Biochemist: A loop histidine, flanked by aromatic side chains, marks this site on dihydroorotate dehydrogenase from Rhodobacterales.

The target sequence, possibly one domain, is: MSKVFKVCEKDEWEKVKHNDFFEGSKIDKNDGFIHFSTSEQLKGTLEKYFKSKGQLYLLEVNTDTLNFVWEVSRNKQKFPHLYEPLPLSAVKKVYKIFVDTEGKHIIPEQVFHD

The starting nanobody is: QVQLQESGGGLVQPGGSLRLSCAASGSSFSDQIFGWYRQAPGKQREQVATITSSDRTFYADSVKGRFTISRDNAKNTVYLQMNSLKPEDTAVYYCNAKLLLGPLPTETSWGQGTQVTVSS

In silico complex, binder last:
């Protein structure tokens, strides 16, 4: 059973955390699917696209619970995508992600463990 | 960099059918996510159909059961078969290609569009 993570900006998550569904970020809506990352992919995602964003949230979802589509990038890595709204009942854990003194996001060790 | 060229639009009566084609030139056709979007006058562009790089398909509710997206990797072409057309389907139809660069964002290409008009 594998797990995947949605990175959310603080204000984005706080607006929607009580809804039944997460419809995706602006980029997700523009692309037509919700972008997720595996635990191994999170560092790259945070460093490339969230570097200036301050506190974030990670939403942990098990891949067995929804119809994830794994699609290949230019660099041959596969990334998990959800072509439907994410039911918040499917979110197993929510992590608060803080920045260190260098401005890098600290990924909790629990992200890498069951 | 994919270039996209739509064709197959035209005038059709309600209840009729059209097949749109989208010819893609450039590399990486089989790795791309393709979609058809449409824009009617005064409305926002809406997603109509999507075909993933693994050939899974998704449709807007308004066209489900009537439209079929498909792709032919040998011909570098994406199709939209449109059946049981209604006046509400009148729009410019655009082909769209997305190539993943990583976890975010996609590299996106658009065609110039083809007009579909459904009227009696």
């Amino acid at each position: 059973m594998s797990k995947v993570f949605k990175v959310c900006e603080k204000d984005e998550w706080e607006k929607v955390k009580h809804n039944d569904f997460f419809e995706g970020s602006k980029i997700d809506k523009n692309d037509g699917f919700i972008h997720f990352s595996t635990s191994e992919q999170l560092k790259g995602t945070l460093e490339k696209y969230f570097k200036s964003k301050g506190q974030l949230y990670l939403l942990e979802v098990n891949t067995d619970t929804l119809n994830f589509v794994w699609e290949v990038s230019r660099n041959k890595q596969k990334f998990p995508h959800l072509y439907e709204p994410l039911p918040l009942s499917a979110v197993k854990k929510v992590y608060k992600i803080f920045v260190d003194t260098e401005g890098k996001h600290i990924i909790p060790e629990q992200v890498f463990h069951d | 960099q994919v270039q996209l060229q739509e064709s197959g639009g035209g005038l059709v009566q309600p209840g009729g059918s059209l097949r749109l084609s989208c010819a893609a030139s450039g590399s990486s056709f089989s790795d791309q996510i393709f979609g058809w979007y449409r824009q009617a006058p005064g409305k926002q562009r809406e997603q109509v159909a999507t075909i993933t790089s693994s050939d899974r398909t998704f449709y807007a509710d308004s066209v489900k059961g009537r439209f079929t997206i498909s792709r032919d990797n040998a011909k570098n072409t994406v199709y939209l078969q449109m059946n049981s057309l209604k006046p509400e389907d009148t729009a410019v139809y655009y082909c769209n290609a997305k190539l993943l660069l990583g976890p975010l964002p996609t590299e996106t290409s658009w065609g110039q569009g083809t007009q579909v008009t459904v009227s009696s």

How should I read the changes?

Structural biologist: Structures and effects on binding alike are computed, so treat them as plausible guesses rather than measurements. Each trial alters the best design so far, the reference. Changed residues are the nanobody's, numbered sequentially rather than by antibody convention; the residues they touch are the target's.

Biochemist: What does Leu101Glu/Pro103Phe do in CDR3?

Structural biologist: Leu101 grazes Ser73 and Arg74. Pro103 lies against Thr45, Tyr49 and Phe79, its backbone hydrogen-bonded to His35. The pair is predicted to be deleterious. Glu101 gains a salt bridge to Arg74 and Phe103 adds packing on His35, but the nanobody loses contacts with Val69, Val72 and Phe50. Fitting the ring may displace its neighbours.

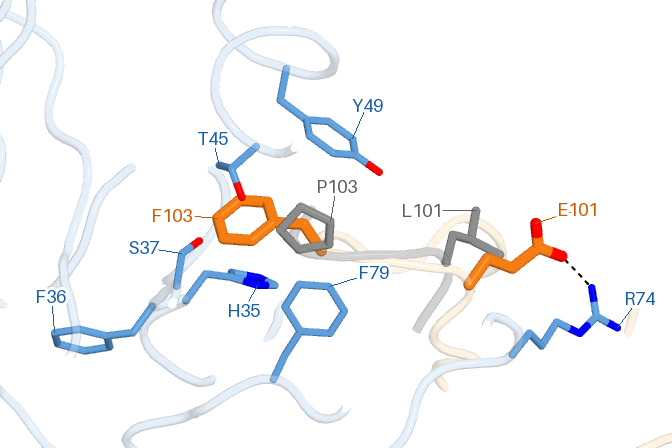
Leu101Glu/Pro103Phe, with old side chains gray, new ones orange, and target residues including His35, Tyr49 and Arg74 blue. Here and below, any dashes link polar atoms that lie close in one sampled model; only those that persist from model to model count as bonds in the text.

Biochemist: And Thr52Ile/Lys98Arg?

Structural biologist: Thr52 in CDR2 touches Val69, Glu71 and Tyr83; Lys98 in CDR3 meets target Asp31. This comes out far behind in the prediction, with no reliable placement. Either larger side chain might crowd the interface.

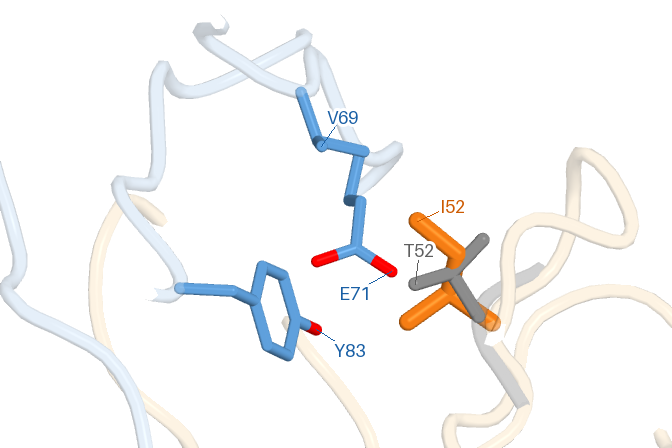
Thr52Ile overlaid on the reference pose, near target Val69, Glu71 and Tyr83.

Biochemist: What about Gly102Ser/Pro103Phe?

Structural biologist: Gly102 brushes Ser73 and Phe79, beside the proline that holds His35. The changes are expected to hurt greatly. The pose is uncertain, perhaps because a less flexible turn cannot accommodate the ring.

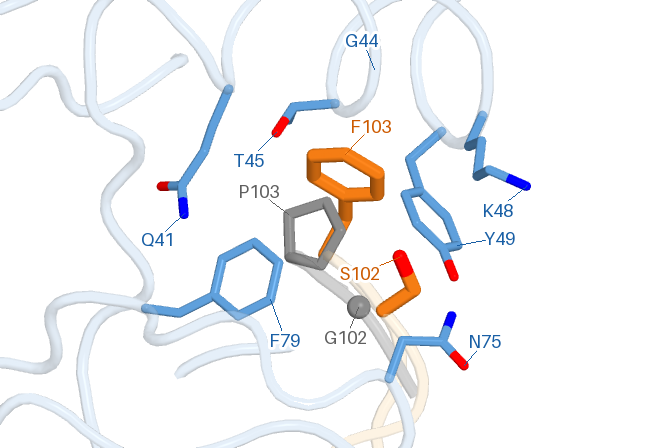
Gly102Ser/Pro103Phe near target Thr45, Tyr49 and Phe79.

Biochemist: In CDR2, how does Thr52Asp/Phe58Ile fare?

Structural biologist: Both original residues rest on Val69 and Tyr83. Affinity is expected to fall sharply, and no convincing complex forms. Aspartate may repel target Glu71, while isoleucine gives up aromatic packing.

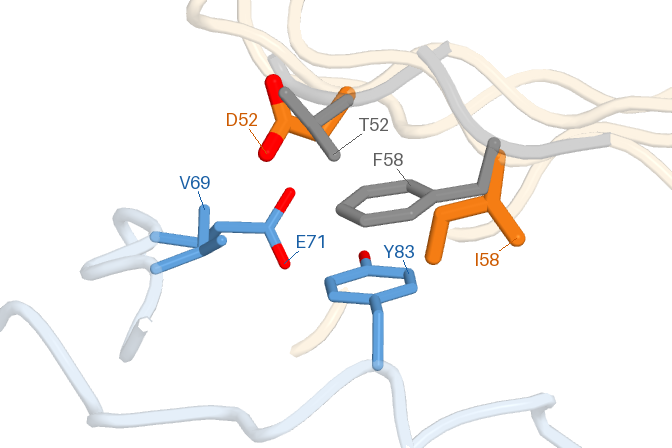
Thr52Asp/Phe58Ile overlaid on the reference pose, beside target Val69, Glu71 and Tyr83.

Biochemist: And Gly102Leu/Pro103Phe?

Structural biologist: This again replaces the glycine and proline next to target Phe79, and is predicted to be strongly deleterious. New contacts cannot be trusted, but two bulky residues plausibly overfill the space.

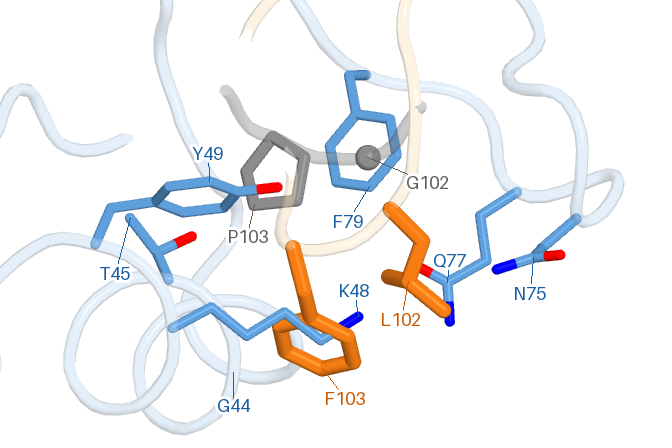
Gly102Leu/Pro103Phe on the reference pose, near target Thr45, Tyr49 and Phe79.

Biochemist: What follows from Phe58Pro/Leu101Tyr?

Structural biologist: Phe58 covers Val69 and Tyr83, while Leu101 just reaches Arg74. The variant lands far behind in the prediction, without a settled pose. Proline removes the ring and may distort the strand, though tyrosine could contribute.

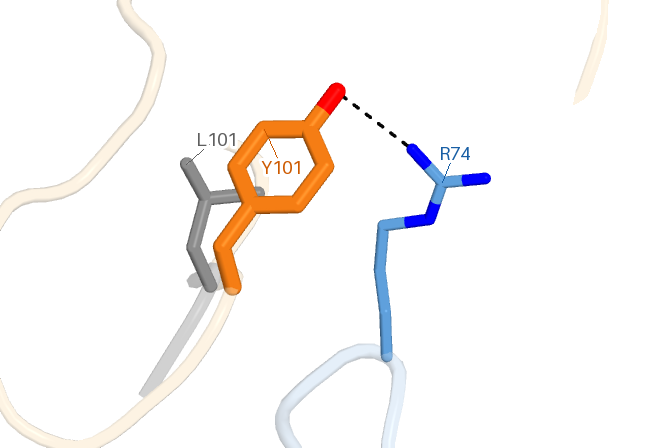
Leu101Tyr beside target Arg74.

Biochemist: How about Gln32Arg/Pro103Ala?

Structural biologist: Gln32 in CDR1 has no steady partner; Pro103 contacts His35, Thr45, Tyr49 and Phe79. The pair is predicted to be beneficial and becomes the reference. Arg32 also lacks a partner, and Ala103 keeps proline's contacts, so contacts don't explain the gain. Alanine might relax the loop.

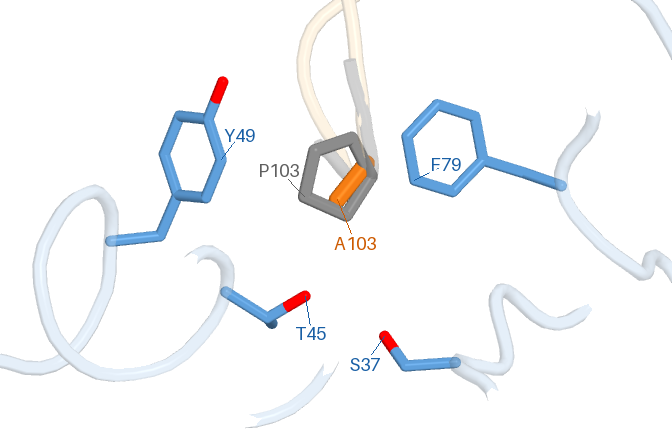
Pro103Ala among target Ser37, Thr45, Tyr49 and Phe79.

Biochemist: From there, Arg56Tyr/Leu100Lys?

Structural biologist: Arg56 in CDR2 touches Val69 and hydrogen-bonds to the Phe68 backbone. Leu100 nestles among Glu71, Val72, Ser73 and His81, pairing backbones with Arg74. The changes are expected to reduce affinity greatly. No dependable pose emerges; burying lysine's charge may be costly even near Glu71.

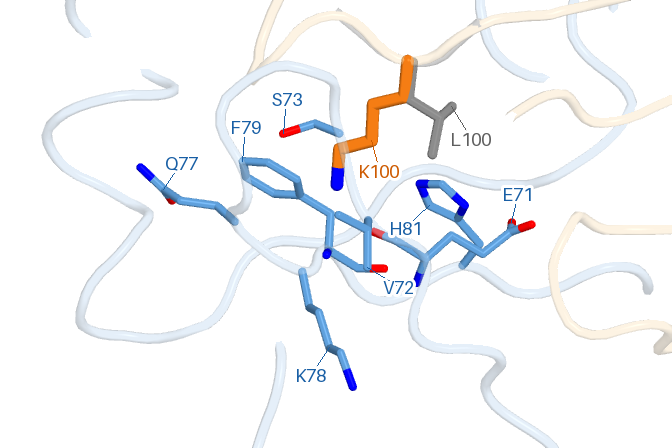
Leu100Lys on the reference pose, near target Glu71, Ser73 and His81.

Biochemist: And Lys98His/Leu100Lys?

Structural biologist: Lys98 leans on target Asp31, and Leu100 on the strand from Glu71 to Ser73. This also comes out far behind in the prediction, its placement unclear. Lys100 is the shared suspect, but histidine also removes most of the positive charge facing that aspartate.

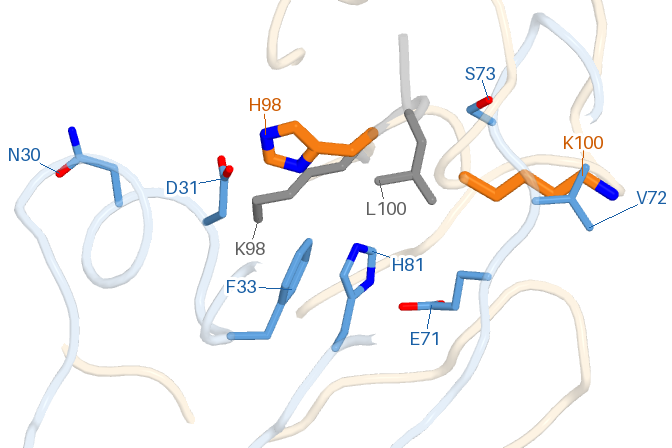
Lys98His/Leu100Lys on the reference pose, near target Asp31, Glu71 and His81.

Biochemist: What does Phe58Leu/Thr106His do?

Structural biologist: Phe58 sits against Val69 and Tyr83, and Thr106 in CDR3 hydrogen-bonds to target Asp31. Replacing them is expected to hurt badly. The complex is unresolved, possibly because both the ring and the short hydroxyl side chain are gone.

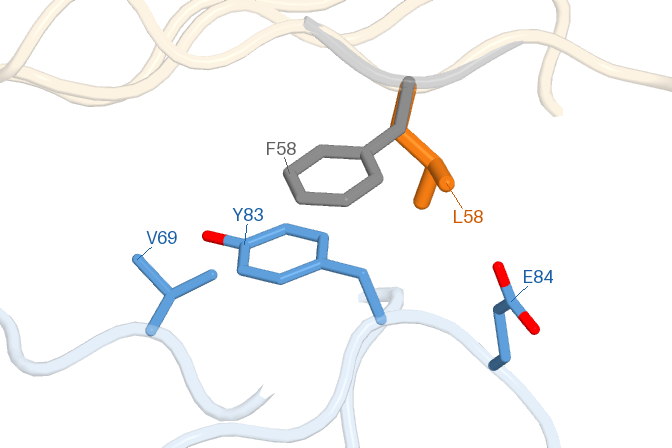
Phe58Leu on the reference pose, beside target Val69, Tyr83 and Glu84.

Biochemist: And Leu100Lys/Thr106Lys?

Structural biologist: Leu100 fills its niche by His81, while Thr106 bonds to target Asp31. The pair is predicted to be highly deleterious, with no credible pose. Nearby acids apparently don't guarantee room for lysine, although Leu100Lys is never tested alone.

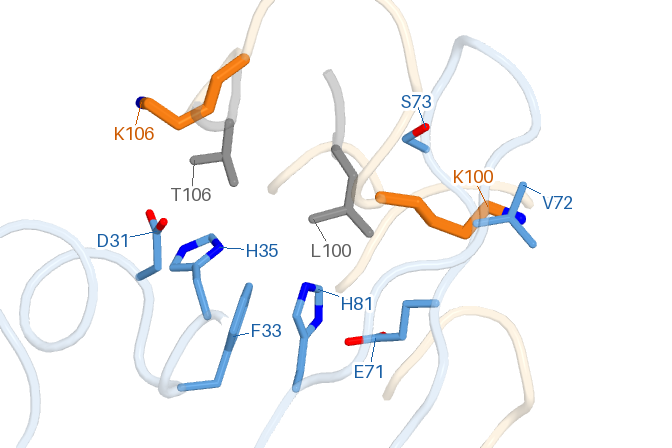
Leu100Lys/Thr106Lys on the reference pose, near target Asp31, Glu71 and His81.

Biochemist: What about Pro105Glu/Thr108Asp?

Structural biologist: In CDR3, Pro105 rests on Tyr49 and Thr108 skims target Asp31. This comes out ahead in the prediction and is carried forward. Glu105 keeps the packing and adds a hydrogen bond to Tyr49, and nanobody Leu100 now reaches Phe79. Those gains may outweigh placing Asp108 near the like-charged target Asp31, and losing both Arg56's bond to Phe68 and Ala103's packing on Tyr49. Neither change can be credited separately.

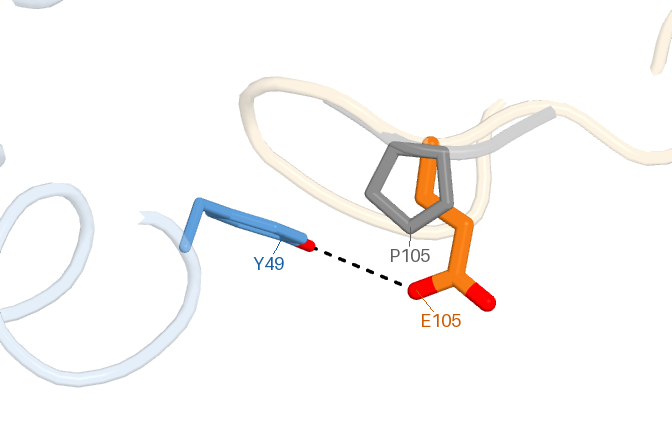
Pro105Glu beside target Tyr49.

Biochemist: Then Lys98Met/Glu105Thr?

Structural biologist: Lys98 touches target Asp31, and Glu105 bonds to Tyr49. A large loss of affinity is expected, and the pose becomes unreliable. Methionine removes a positive charge near the aspartate, and threonine may be too short for the tyrosine bond.

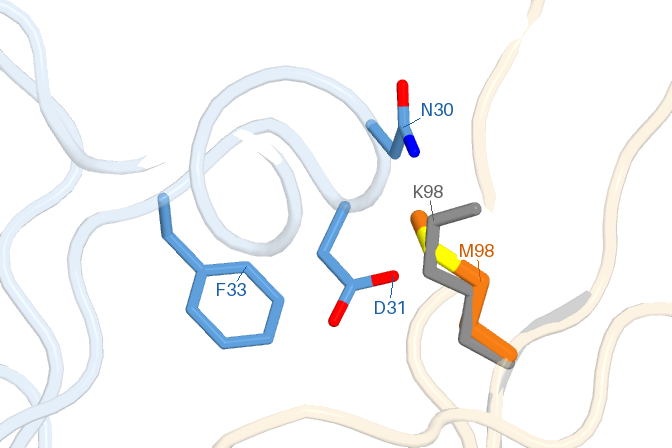
Lys98Met on the reference pose, near target Asn30, Asp31 and Phe33.

Biochemist: How does Ile33His/Arg56Met compare?

Structural biologist: Ile33 in CDR1 packs against target Phe33 and Glu71; Arg56 now only grazes Asn67, Phe68 and Val69. The variant comes out behind in the prediction. Met56 rests on Val69, and His33 hydrogen-bonds to Glu71 but leaves Phe33. Nanobody Lys98 gains a salt bridge to target Asp31, while the nanobody's own Asp31 loses one to Lys76. The new polar contacts may not repay the lost packing.

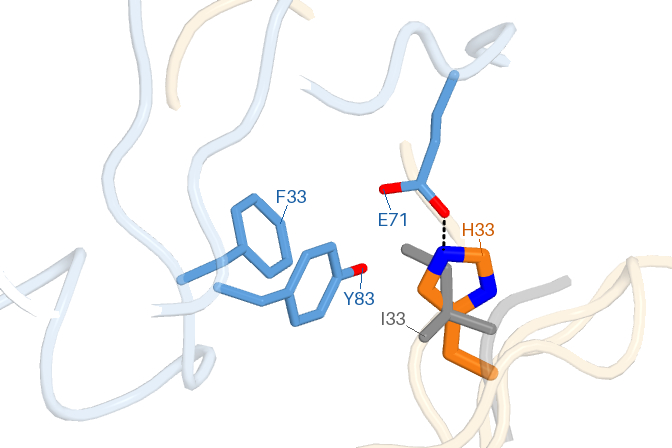
Ile33His near target Phe33, Glu71 and Tyr83.

Biochemist: And Ile33Arg/Gly102Trp?

Structural biologist: Ile33 meets target Phe33 and Glu71, and Gly102 lightly touches Tyr49, Ser73 and Phe79. These changes are expected to hurt severely. With no trustworthy pose, excess bulk at either position is only a guess.

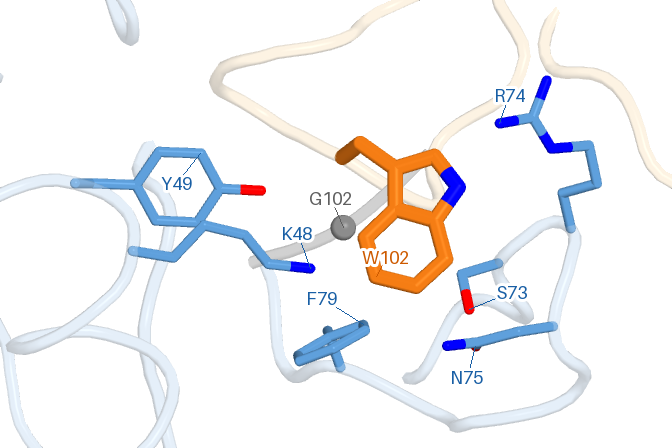
Gly102Trp on the reference pose, near target Tyr49, Ser73 and Phe79.

Biochemist: What of Leu100Phe/Leu104Phe?

Structural biologist: Leu100 contacts Glu71 through Arg74, Phe79 and His81; Leu104 lies against His35, Tyr49 and Phe50. The pair is predicted to be strongly deleterious. Phe100 keeps the same partners, while Phe104 trades Phe50 for Ile27 and Thr45. The Lys76 salt bridge disappears, as does Ile33's contact with target Phe33. Shape seems to matter beyond hydrophobicity.

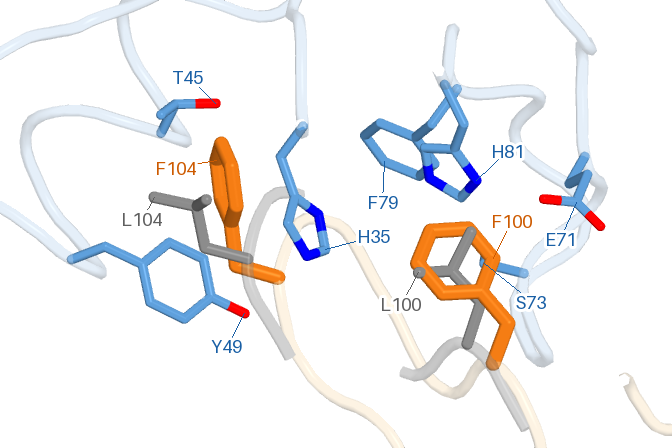
Leu100Phe/Leu104Phe among target His35, Tyr49, Phe79 and His81.

Biochemist: And Ser53Ala/Ala103Gly?

Structural biologist: Ser53 in CDR2 scarcely meets Glu71; Ala103 bonds to His35 and touches Thr45 and Phe79. This is predicted to be neutral, so the reference stays. Ala53 has no steady partner, Gly103 makes only glancing contact, and nanobody Ile33 loses its packing. New contacts with target Asn30, Gly32 and Phe33 may compensate.

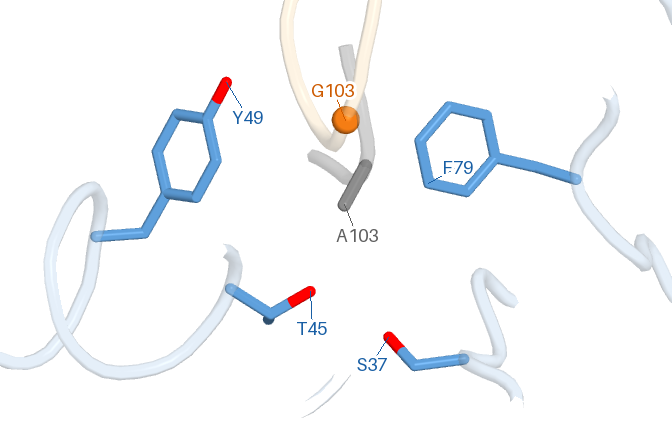
Ala103Gly near target Thr45, Tyr49 and Phe79.

Biochemist: How about Leu101Ile/Gly102Ala?

Structural biologist: Leu101 lies along Arg74, and Gly102 skirts Tyr49, Ser73 and Phe79. The variant comes out about level in the prediction and isn't kept. Ile101 still meets Arg74 and Ala102 remains peripheral, suggesting that modest substitutions fit here.

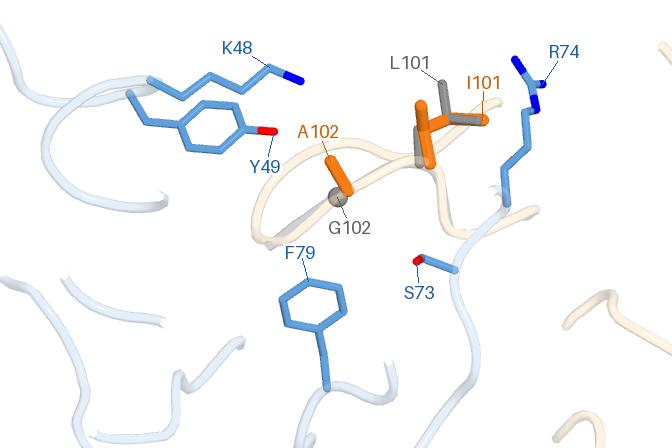
Leu101Ile/Gly102Ala near target Tyr49, Arg74 and Phe79.

Biochemist: And Phe58Trp/Ala103Trp?

Structural biologist: Phe58 rests on Tyr83, and Ala103 sits by His35, Thr45 and Phe79. The changes are expected to reduce affinity steeply, leaving no clear pose. Tryptophan probably overfills position 103, consistent with the phenylalanine variants, though Trp58 may share the blame.

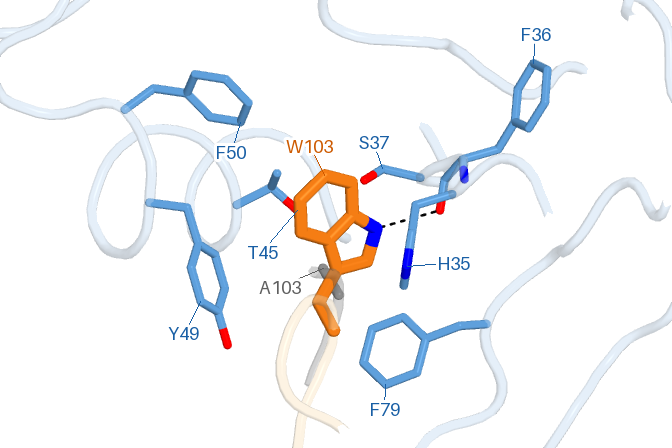
Ala103Trp among target His35, Thr45, Tyr49 and Phe79.

Biochemist: Which design stands best overall?

Structural biologist: The one carrying Gln32Arg/Pro103Ala/Pro105Glu/Thr108Asp. It comes out far ahead of the start in the prediction, with a confidently modelled interface.

Its sequence is: QVQLQESGGGLVQPGGSLRLSCAASGSSFSDRIFGWYRQAPGKQREQVATITSSDRTFYADSVKGRFTISRDNAKNTVYLQMNSLKPEDTAVYYCNAKLLLGALETEDSWGQGTQVTVSS

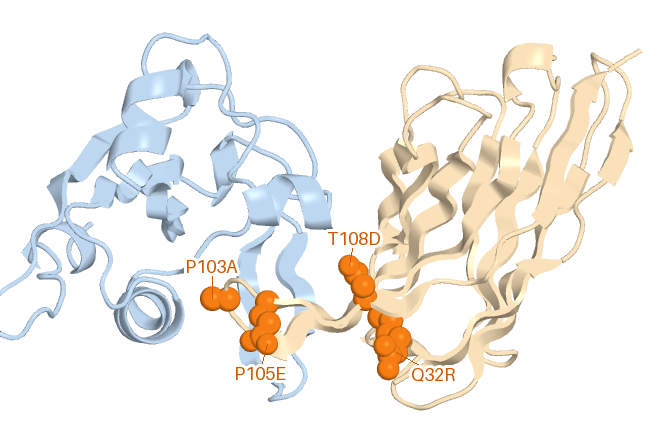
The final complex, with the target pale blue, the nanobody pale orange and changed side chains as orange spheres.

Biochemist: So what does this target want from a binder?

Structural biologist: The predictions favor a CDR3 with leucines at 100 and 104, against the target's Glu71 strand and its His35, Tyr49 and Phe50 cluster respectively. They favor a small residue at 103, its backbone bonded to His35, and glutamate at 105 bonding to Tyr49, with Lys98 and Thr106 facing target Asp31. Nanobody Ile33, Thr52 and Phe58 supply packing across target Phe33, Val69, Glu71 and Tyr83, while nanobody Asp31 pairs with Lys76.

Because the changes come in pairs, single-position lessons remain inferences. Conservative swaps at 101 and 102 appear tolerated. The predictions disfavor bulk at 102 and 103, lysine at 100, phenylalanines replacing the leucines at 100 and 104, and giving up Ile33, Thr52, Phe58 or Lys98.